# Mutating a nanobody against an activator of Hsp90 ATPase 1 family protein

The target belongs to the activator of Hsp90 ATPase 1 family, and the sequence used here may be a single domain of the protein.

Target sequence: MSWSLERDDGTVTEWERSDGYATVRLRERADGGFVVRLDVMEQAVDESAYERERFDDGEAAAERAAAWRDAHDLDE

The site spans several strands, rich in charged side chains, and their adjoining loops. The binder is a nanobody, with three variable loops, CDR1 to CDR3.

Starting nanobody: EVQLVESGGGLVQPGGSLTLSCAASGFTFSIYITAWYRQAPGKKRELVAGINRRDIPKYADSVKGRFTISRDNAKNSVYLQMNSLRAEDTAVYYCAADVRDPYGDDPPFVYWGQGTLVTVSS

Modelled complex:
């Protein structure tokens, strides 16, 4: 696993990729909704990714966060 | 609002050196990564070097061993020491900052400076 849990304070959960140039963040909003944020800085600008997605369901948000960690892993 | 101001560009002969500076101000959020990108005429903007909040650097293969990125937190500044410059290093160099609200999700996620021109010419 090339991601580590860097923050988990009950409201914000944040994973950082081992090179320190990507994060995935899951945040519970005050209204009970969830936001998953992806920040990836890569060598080519068009390979970088900056996304956010909103969810009503925390399990769906957690699945997105895991999927983004998978998709942007340092597998090679 | 976050502002990034580059300085240090200029004309230099091959084999020469320059130091670029990027001073950051106006931020109310954490800066996770500060990076230098460059764009030569007719080419895409590409990462040259980055430094994250743990002072771990990242370099493009084409500059490894010649360029060094560093940070001075007291001055909110990041520096790029460029040695053994080559004609292919000629480009506009841009500072970029990956700025994040610790408790928010609001864009913009990356801020860019105005650019500083480096010309390496014999």
């Amino acid at each position: 696993m090339s991601w580590s849990l860097e923050r988990d304070d009950g409201t914000v959960t944040e994973w950082e990729r081992s090179d320190g140039y990507a994060t995935v963040r899951l945040r519970e909003r005050a209204d009970g909704g969830f936001v998953v944020r992806l920040d990836v800085m890569e060598q080519a600008v068009d390979e970088s990714a900056y996304e956010r997605e909103r969810f009503d369901d925390g399990e769906a948000a957690a699945e997105r966060a895991a999927a983004w960690r998978d998709a942007h892993d340092l597998d090679e | 609002e976050v502002q990034l101001v580059e300085s240090g560009g200029g004309l230099v002969q091959p084999g020469g050196s320059l130091t670029l500076s990027c001073a950051a101000s106006g931020f109310t959020f954490s800066i996770y990564i500060t990076a230098w990108y460059r764009q030569a005429p007719g080419k895409k903007r590409e990462l040259v070097a980055g430094i994250n909040r743990r002072d771990i650097p990242k370099y493009a293969d084409s500059v490894k061993g010649r360029f060094t990125i560093s940070r001075d937190n007291a001055k909110n500044s990041v520096y790029l020491q460029m040695n053994s410059l080559r004609a292919e290093d000629t480009a506009v160099y841009y500072c970029a900052a990956d700025v994040r609200d610790p408790y928010g999700d609001d864009p913009p996620f990356v801020y860019w400076g105005q650019g500083t021109l480096v010309t390496v010419s014999s």

Numbering is sequential along each chain and follows no antibody scheme. All structures here are computed, as is every effect on binding; nothing is measured.

At the start, CDR1 and CDR2 surround target Tyr21 and reach its acidic Glu14 and Glu16, while CDR3 crosses a basic patch around target Arg25. Each trial mutates the current lead, the best design so far.

## Trial 1: K58R + G104T

Lys58 in CDR2 rests against target Tyr21, and Gly104 in CDR3 makes a backbone hydrogen bond to target Arg25. With K58R + G104T, the binder is expected to bind about as tightly, so neither is kept. Arg58 adds a salt bridge to target Asp19 but approaches the like-charged Arg17, and Thr104 loses the backbone bond. Gains and losses may cancel.

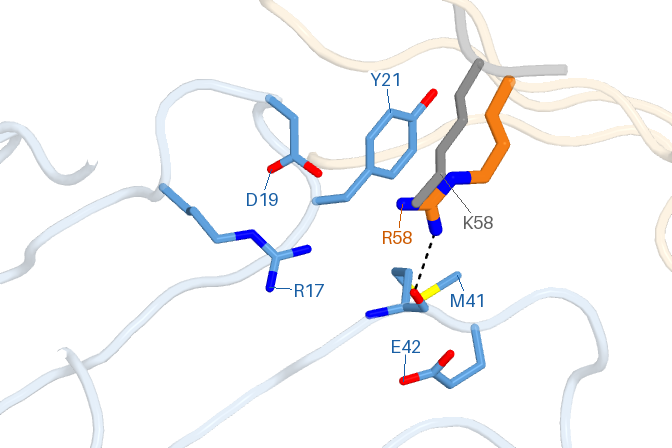
K58R near target Arg17, Asp19 and Tyr21, with the old side chain gray, the new one orange and target residues blue. Dashes in these pictures mark polar contacts in a single prediction; the discussion ignores those that don't recur across predictions.

## Trial 2: F109Y

Phe109 in CDR3 has no consistent contact with the target. With F109Y installed, the binder is predicted to prove roughly equivalent, and Phe109 stays. The tyrosine lies against target Arg37, Tyr50, Glu51 and Arg52, so added contacts alone do not guarantee improvement.

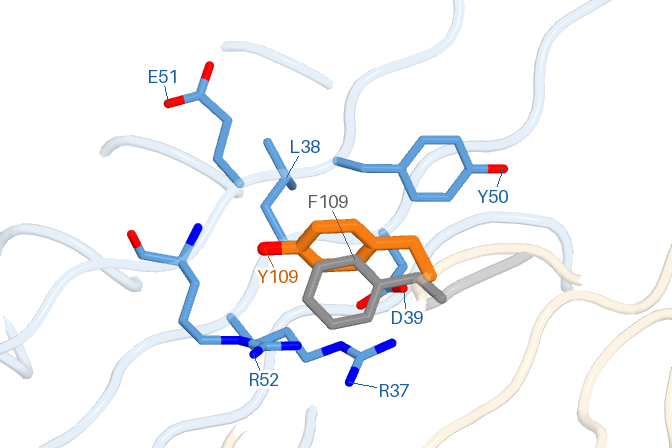
F109Y beside target Arg37, Tyr50 and Arg52.

## Trial 3: N52S + D98Y

Asn52 in CDR2 hydrogen-bonds to target Gly20 and Tyr21, while Asp98 in CDR3 only grazes target Met41. For N52S + D98Y, predicted binding improves, and this becomes the current lead. Ser52 fits against the same loop and bonds to the backbone of target Asp19. Tyr98 reaches target Met41, Val45 and Ser48. Either change could account for the gain.

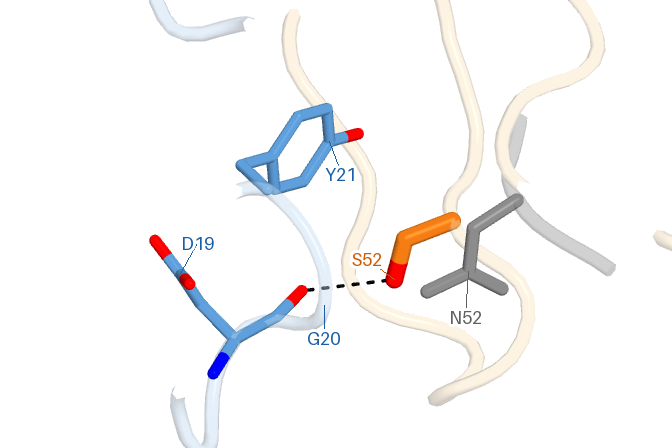
N52S at target Asp19, Gly20 and Tyr21.

## Trial 4: S52N + Y98M + R100K + P107Y

Ser52 and Tyr98 hold the contacts just described. In CDR3, Arg100 forms salt bridges with target Glu14 and Asp39, and Pro107 leans on target Tyr50. With all four mutated, the binder is expected to bind less tightly, and the set is dropped. Asn52 lacks the bond to target Asp19, Met98 retains only target Met41, and Tyr107 makes little contact. Looser packing is a plausible cause.

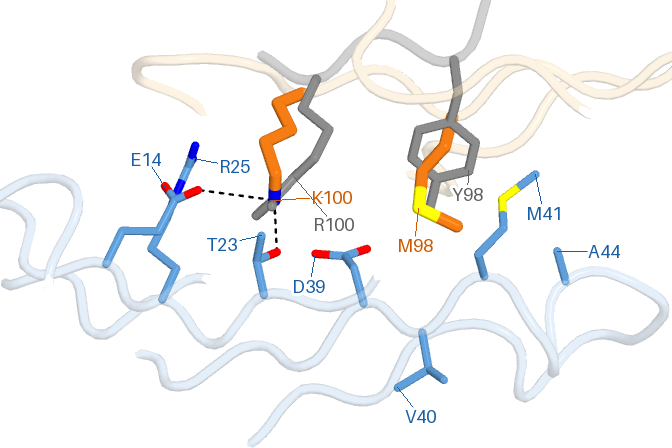
R100K and Y98M among target Glu14, Asp39 and Met41.

## Trial 5: G50D

Gly50 in CDR2 scarcely reaches target Tyr21. With G50D installed, the design is predicted to be a superior binder and becomes the current lead. Asp50 presses against Tyr21 and hydrogen-bonds to it through both side chain and backbone, probably making use of space that glycine leaves empty.

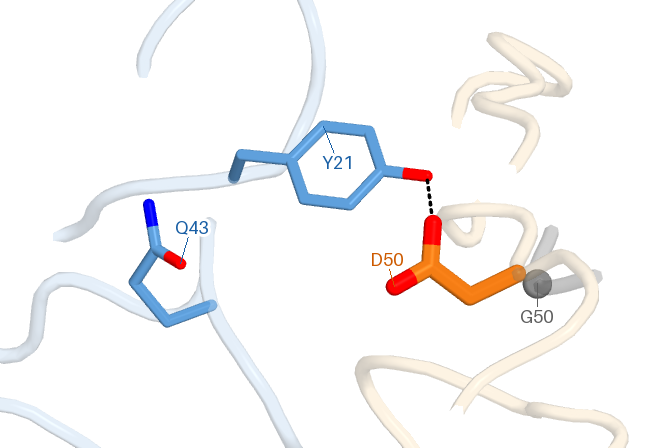
G50D beside target Tyr21 and Gln43.

## Trial 6: R100Y

Binder Arg100 pairs with target Glu14 and Asp39 but lies near target Arg25 and Arg37. For R100Y, modelled binding is about unchanged, and arginine stays. Tyr100 keeps a hydrogen bond to target Thr23 and rests on both target arginines. Relief from repulsion may offset the lost salt bridges.

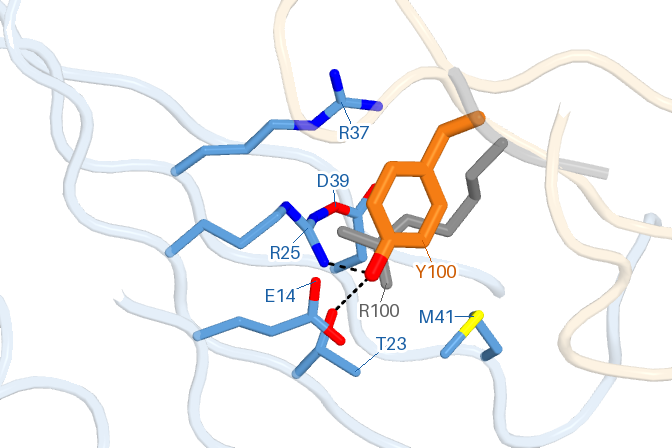
R100Y among target Glu14, Arg25, Arg37 and Asp39.

## Trial 7: Y98D

Binder Tyr98 now hydrogen-bonds to target Asp39 and touches Met41 and Ser48. With Y98D, weaker binding is expected, so tyrosine is retained. Asp98 contacts only target Met41. This single reversal supports the value of tyrosine, probably because aspartate covers less surface and brings negative charge near target Asp39.

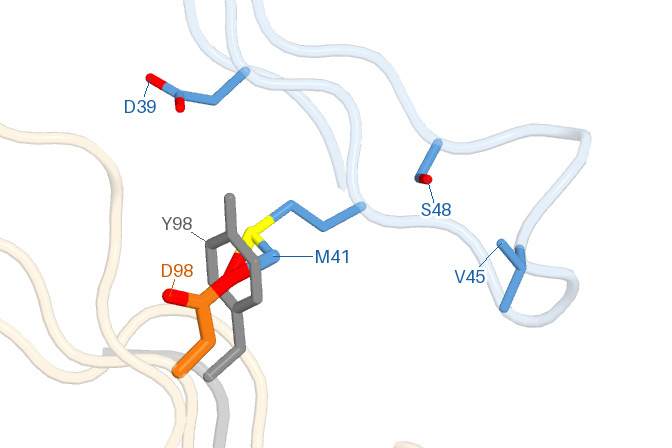
Y98D near target Asp39, Met41 and Ser48.

## Trial 8: D50G + S52N

Binder Asp50 and Ser52 both grip the target loop carrying Tyr21. With D50G + S52N installed, the binder is predicted to prove inferior, and the current lead stands. Asn52 still bonds to the loop, but Gly50 nearly loses touch with it, which may explain part of the decline.

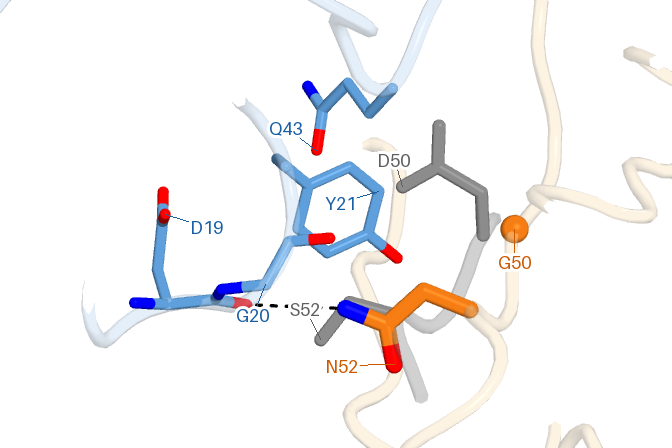
S52N and D50G around target Asp19, Gly20 and Tyr21.

## Trial 9: Y32N + R54G + G104A + D105S

Tyr32 in CDR1 bonds to target Glu14, and Arg54 in CDR2 pairs with target Glu6 and Glu16. Binder Gly104 bonds to target Arg25, and Asp105 pairs with target Arg27. For this variant, predicted binding deteriorates sharply, and it is discarded. It cannot be placed reliably on the target, so its contacts are unknown. Removing salt bridges to both charged patches is a likely cause.

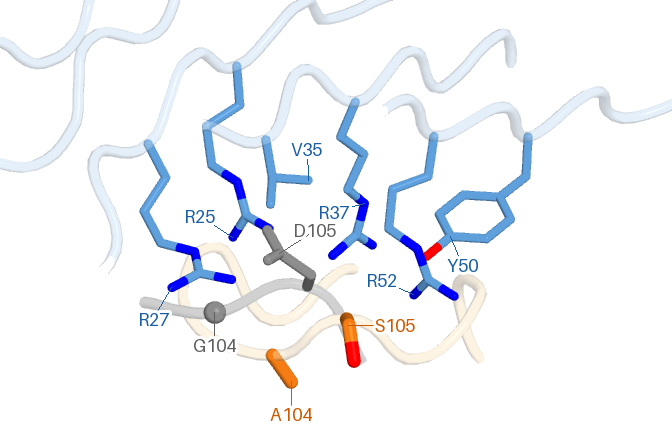
D105S and G104A with target Arg25, Arg27 and Arg52.

## Trial 10: R54K + R100Y + G104S + V110I

Binder Arg54 and Arg100 pair with target acids, Gly104 bonds to target Arg25, and Val110 in CDR3 touches target Val45. With these mutations, the binder is expected to bind about as tightly, and none is kept. Lys54 preserves its salt bridges and Ile110 its nonpolar contact. Tyr100 trades charge pairing for packing, while Ser104 bonds to target Arg37. The exchanges appear roughly even.

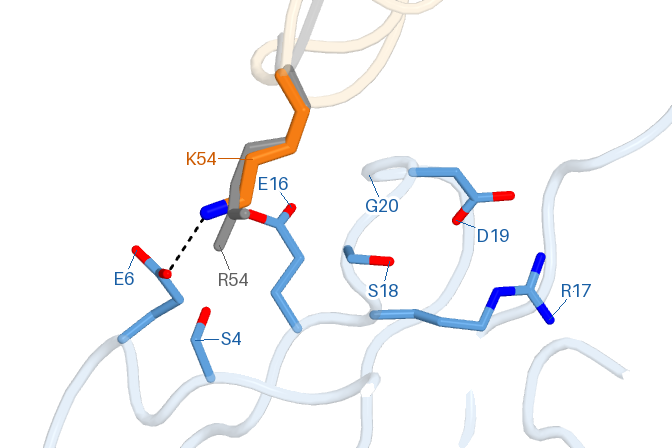
R54K near target Glu6, Glu16 and Asp19.

## Trial 11: R100K

Binder Arg100 bridges target Glu14 and Asp39 and bonds to Thr23. With R100K alone, the binder is predicted to prove superior, and it becomes the current lead. Lys100 keeps nearly the same partners, so the contacts do not explain the gain. The same mutation is part of the unfavorable set in trial 4, showing how a group can hide a useful member.

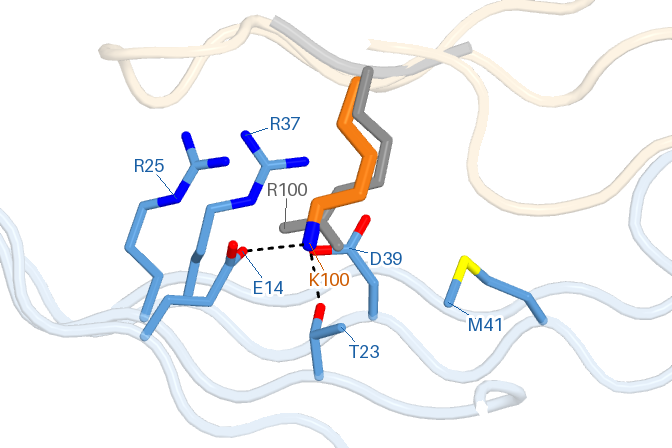
R100K among target Glu14, Thr23 and Asp39.

## Trial 12: D50G + S52P + K100R + G104S

Binder Asp50 and Ser52 hold the target's Tyr21 loop, Lys100 bridges target acids, and Gly104 bonds to target Arg25 and Arg37. For this variant, computed binding worsens greatly, and the current lead stays. Gly50 loses the side-chain bond to target Tyr21, and Pro52 the bond to target Asp19. Contacts at binder positions 100 and 104 change little, suggesting damage mainly in CDR2, although K100R also undoes a gain.

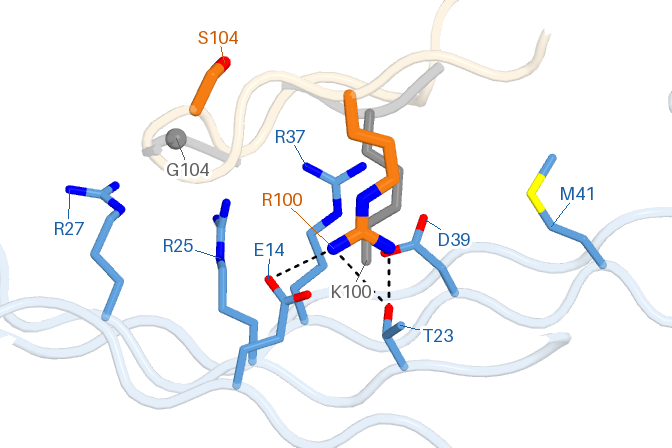
K100R and G104S near target Glu14, Arg25, Arg37 and Asp39.

## Trial 13: I51L

Ile51 in CDR2 only brushes target Tyr21. With I51L, the binder is expected to bind far less tightly, so isoleucine remains. Leu51 makes equally marginal contact, leaving the loss unexplained. Isoleucine's branching close to the backbone may help support the shape of CDR2.

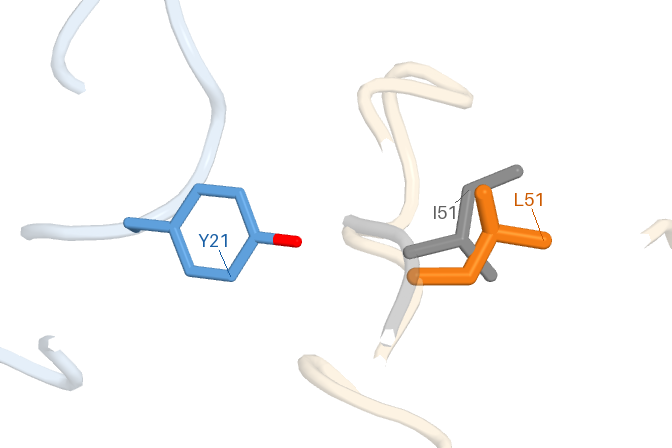
I51L beside target Tyr21.

## Trial 14: I33F

Ile33 in CDR1 nestles against target Tyr21, Met41 and Ala44. With I33F installed, the prediction is an inferior binder, which is set aside. Phe33 touches target Val45 in place of Ala44, and binder Lys58 loses a salt bridge to target Glu42. The larger ring may shift the fit along this loop.

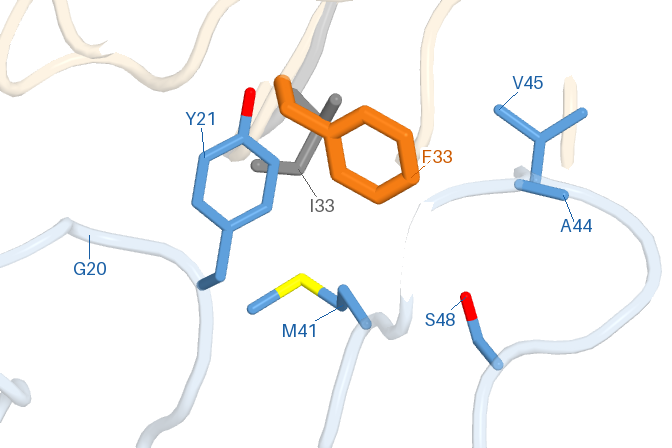
I33F among target Tyr21, Met41, Ala44 and Val45.

## Trial 15: S52N

Binder Ser52 bonds to the backbone of target Asp19 and touches Gly20 and Tyr21. For S52N alone, predicted binding deteriorates, and serine stays. Asn52 keeps those contacts, but binder Asp50, Arg54 and Ile56 each lose some hold on the same loop. The smaller serine probably lets its neighbors settle closer.

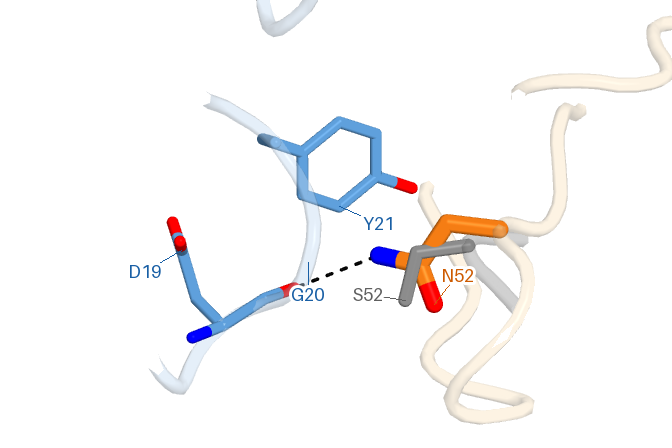
S52N at target Asp19, Gly20 and Tyr21.

## Trial 16: Y103M

Tyr103 in CDR3 lies against target Arg7. With Y103M, the binder is expected to hold about as tightly, and the mutation is not adopted. Met103 exchanges that contact for a backbone hydrogen bond to target Arg27, suggesting that the ring is dispensable.

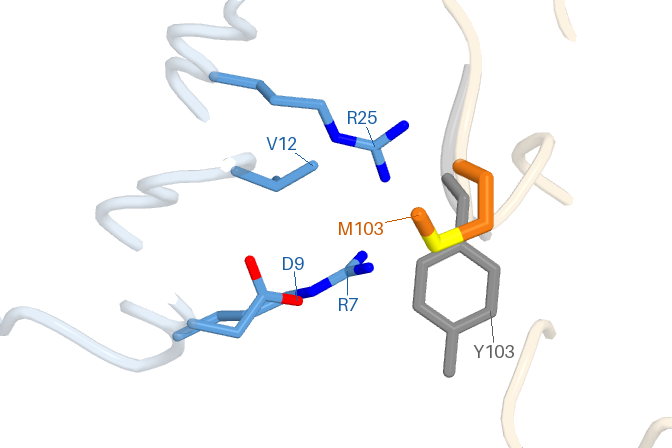
Y103M near target Arg7, Asp9 and Arg25.

## Trial 17: R54K + Y103D + G104S + V110F

Binder Arg54 pairs with target Glu6 and Glu16, Tyr103 and Gly104 meet target arginines, and Val110 touches target Val45. With these mutations installed, the binder is predicted to prove superior and becomes the current lead. Lys54 keeps the bridge to target Glu6, Ser104 bonds to target Arg25, and Phe110 rests on target Val45. Asp103 only skims target Arg7 and Arg27, while binder Asp105 gains a bridge to target Arg25. Extra negative charge near the basic patch may help, but no mutation can be credited alone.

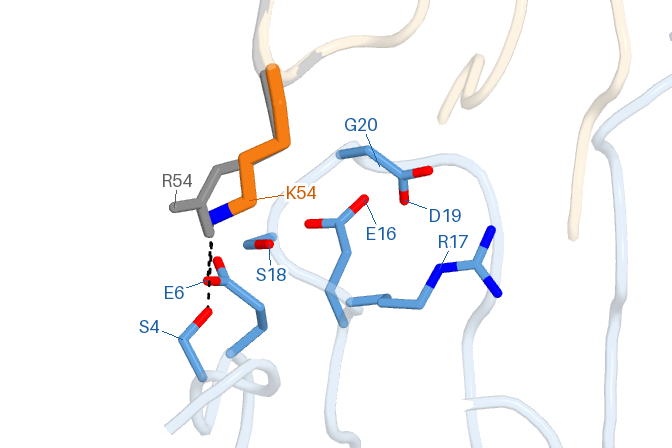
R54K near target Ser4, Glu6 and Glu16.

## Trial 18: I33P

Binder Ile33 sits against target Tyr21 and Met41. For I33P, modelled binding falls steeply, and isoleucine is kept. Pro33 loses target Tyr21, and neighboring Tyr32 loses target Glu14, Thr23 and Met41. Proline restricts the backbone and lacks an amide hydrogen, so it may distort CDR1.

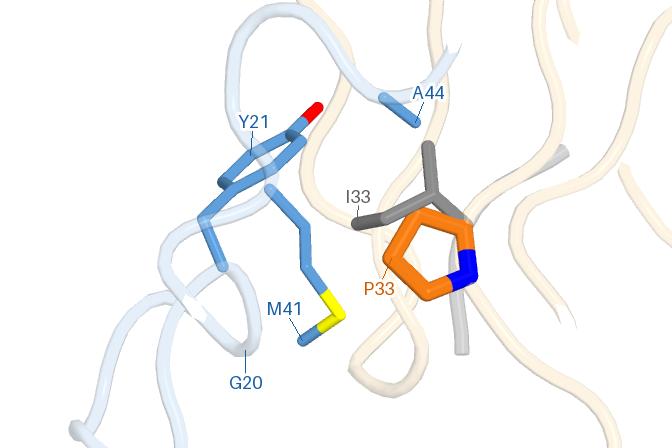
I33P beside target Tyr21 and Met41.

## Trial 19: S52D + D106S

Binder Ser52 bonds to the backbone of target Asp19, and Asp106 in CDR3 pairs with target Arg52. With S52D + D106S, the binder is expected to bind far less tightly, and both are rejected. No dependable model of the complex emerges. Repulsion from target Asp19, the missing salt bridge, or both could be responsible.

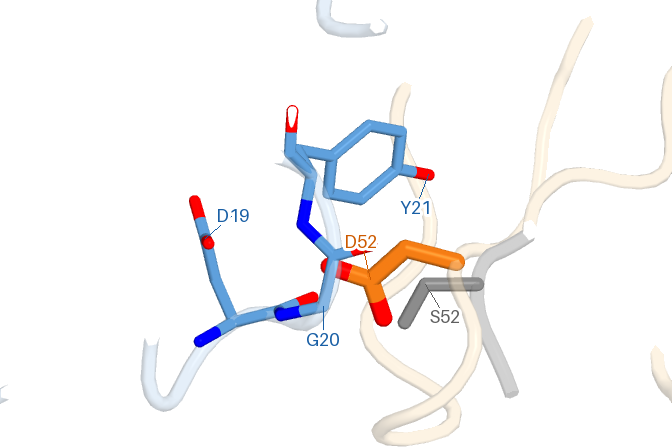
S52D near target Asp19, Gly20 and Tyr21, with the variant laid onto the earlier design's pose.

## The final design and what the target favors

The best design comes from trial 17. It carries G50D + N52S + R54K + D98Y + R100K + Y103D + G104S + V110F, has a confidently modelled interface, and is predicted to bind far better than the starting nanobody.

Final nanobody: EVQLVESGGGLVQPGGSLTLSCAASGFTFSIYITAWYRQAPGKKRELVADISRKDIPKYADSVKGRFTISRDNAKNSVYLQMNSLRAEDTAVYYCAAYVKDPDSDDPPFFYWGQGTLVTVSS

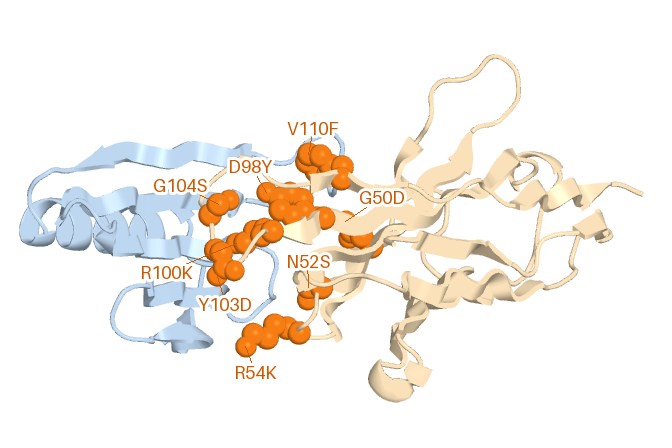
The final complex, with the target pale blue, the binder pale orange and side chains that differ from the start as orange spheres.

Around target Tyr21 and Met41, the predictions favor a close fit from the binder: aliphatic Ile33, hydrogen-bonding Asp50, small Ser52 and aromatic Tyr98, with Ile51 preserved despite its modest contact.

Across the strands, they favor complementary charges. Binder positions 53 and 54 present positive side chains to the target's glutamates, and lysine is preferred to arginine at 100. Binder Asp105 and Asp106 pair with the target's arginines, though neither is tested alone. Binder positions 103 and 109 appear more tolerant, and 110 accepts several nonpolar side chains against target Val45.

The predictions argue against phenylalanine or proline at binder position 33, leucine at 51, asparagine at 52 and aspartate at 98. They also disfavor the combinations that put proline or aspartate at 52, or that replace salt-bridging residues with glycine or serine.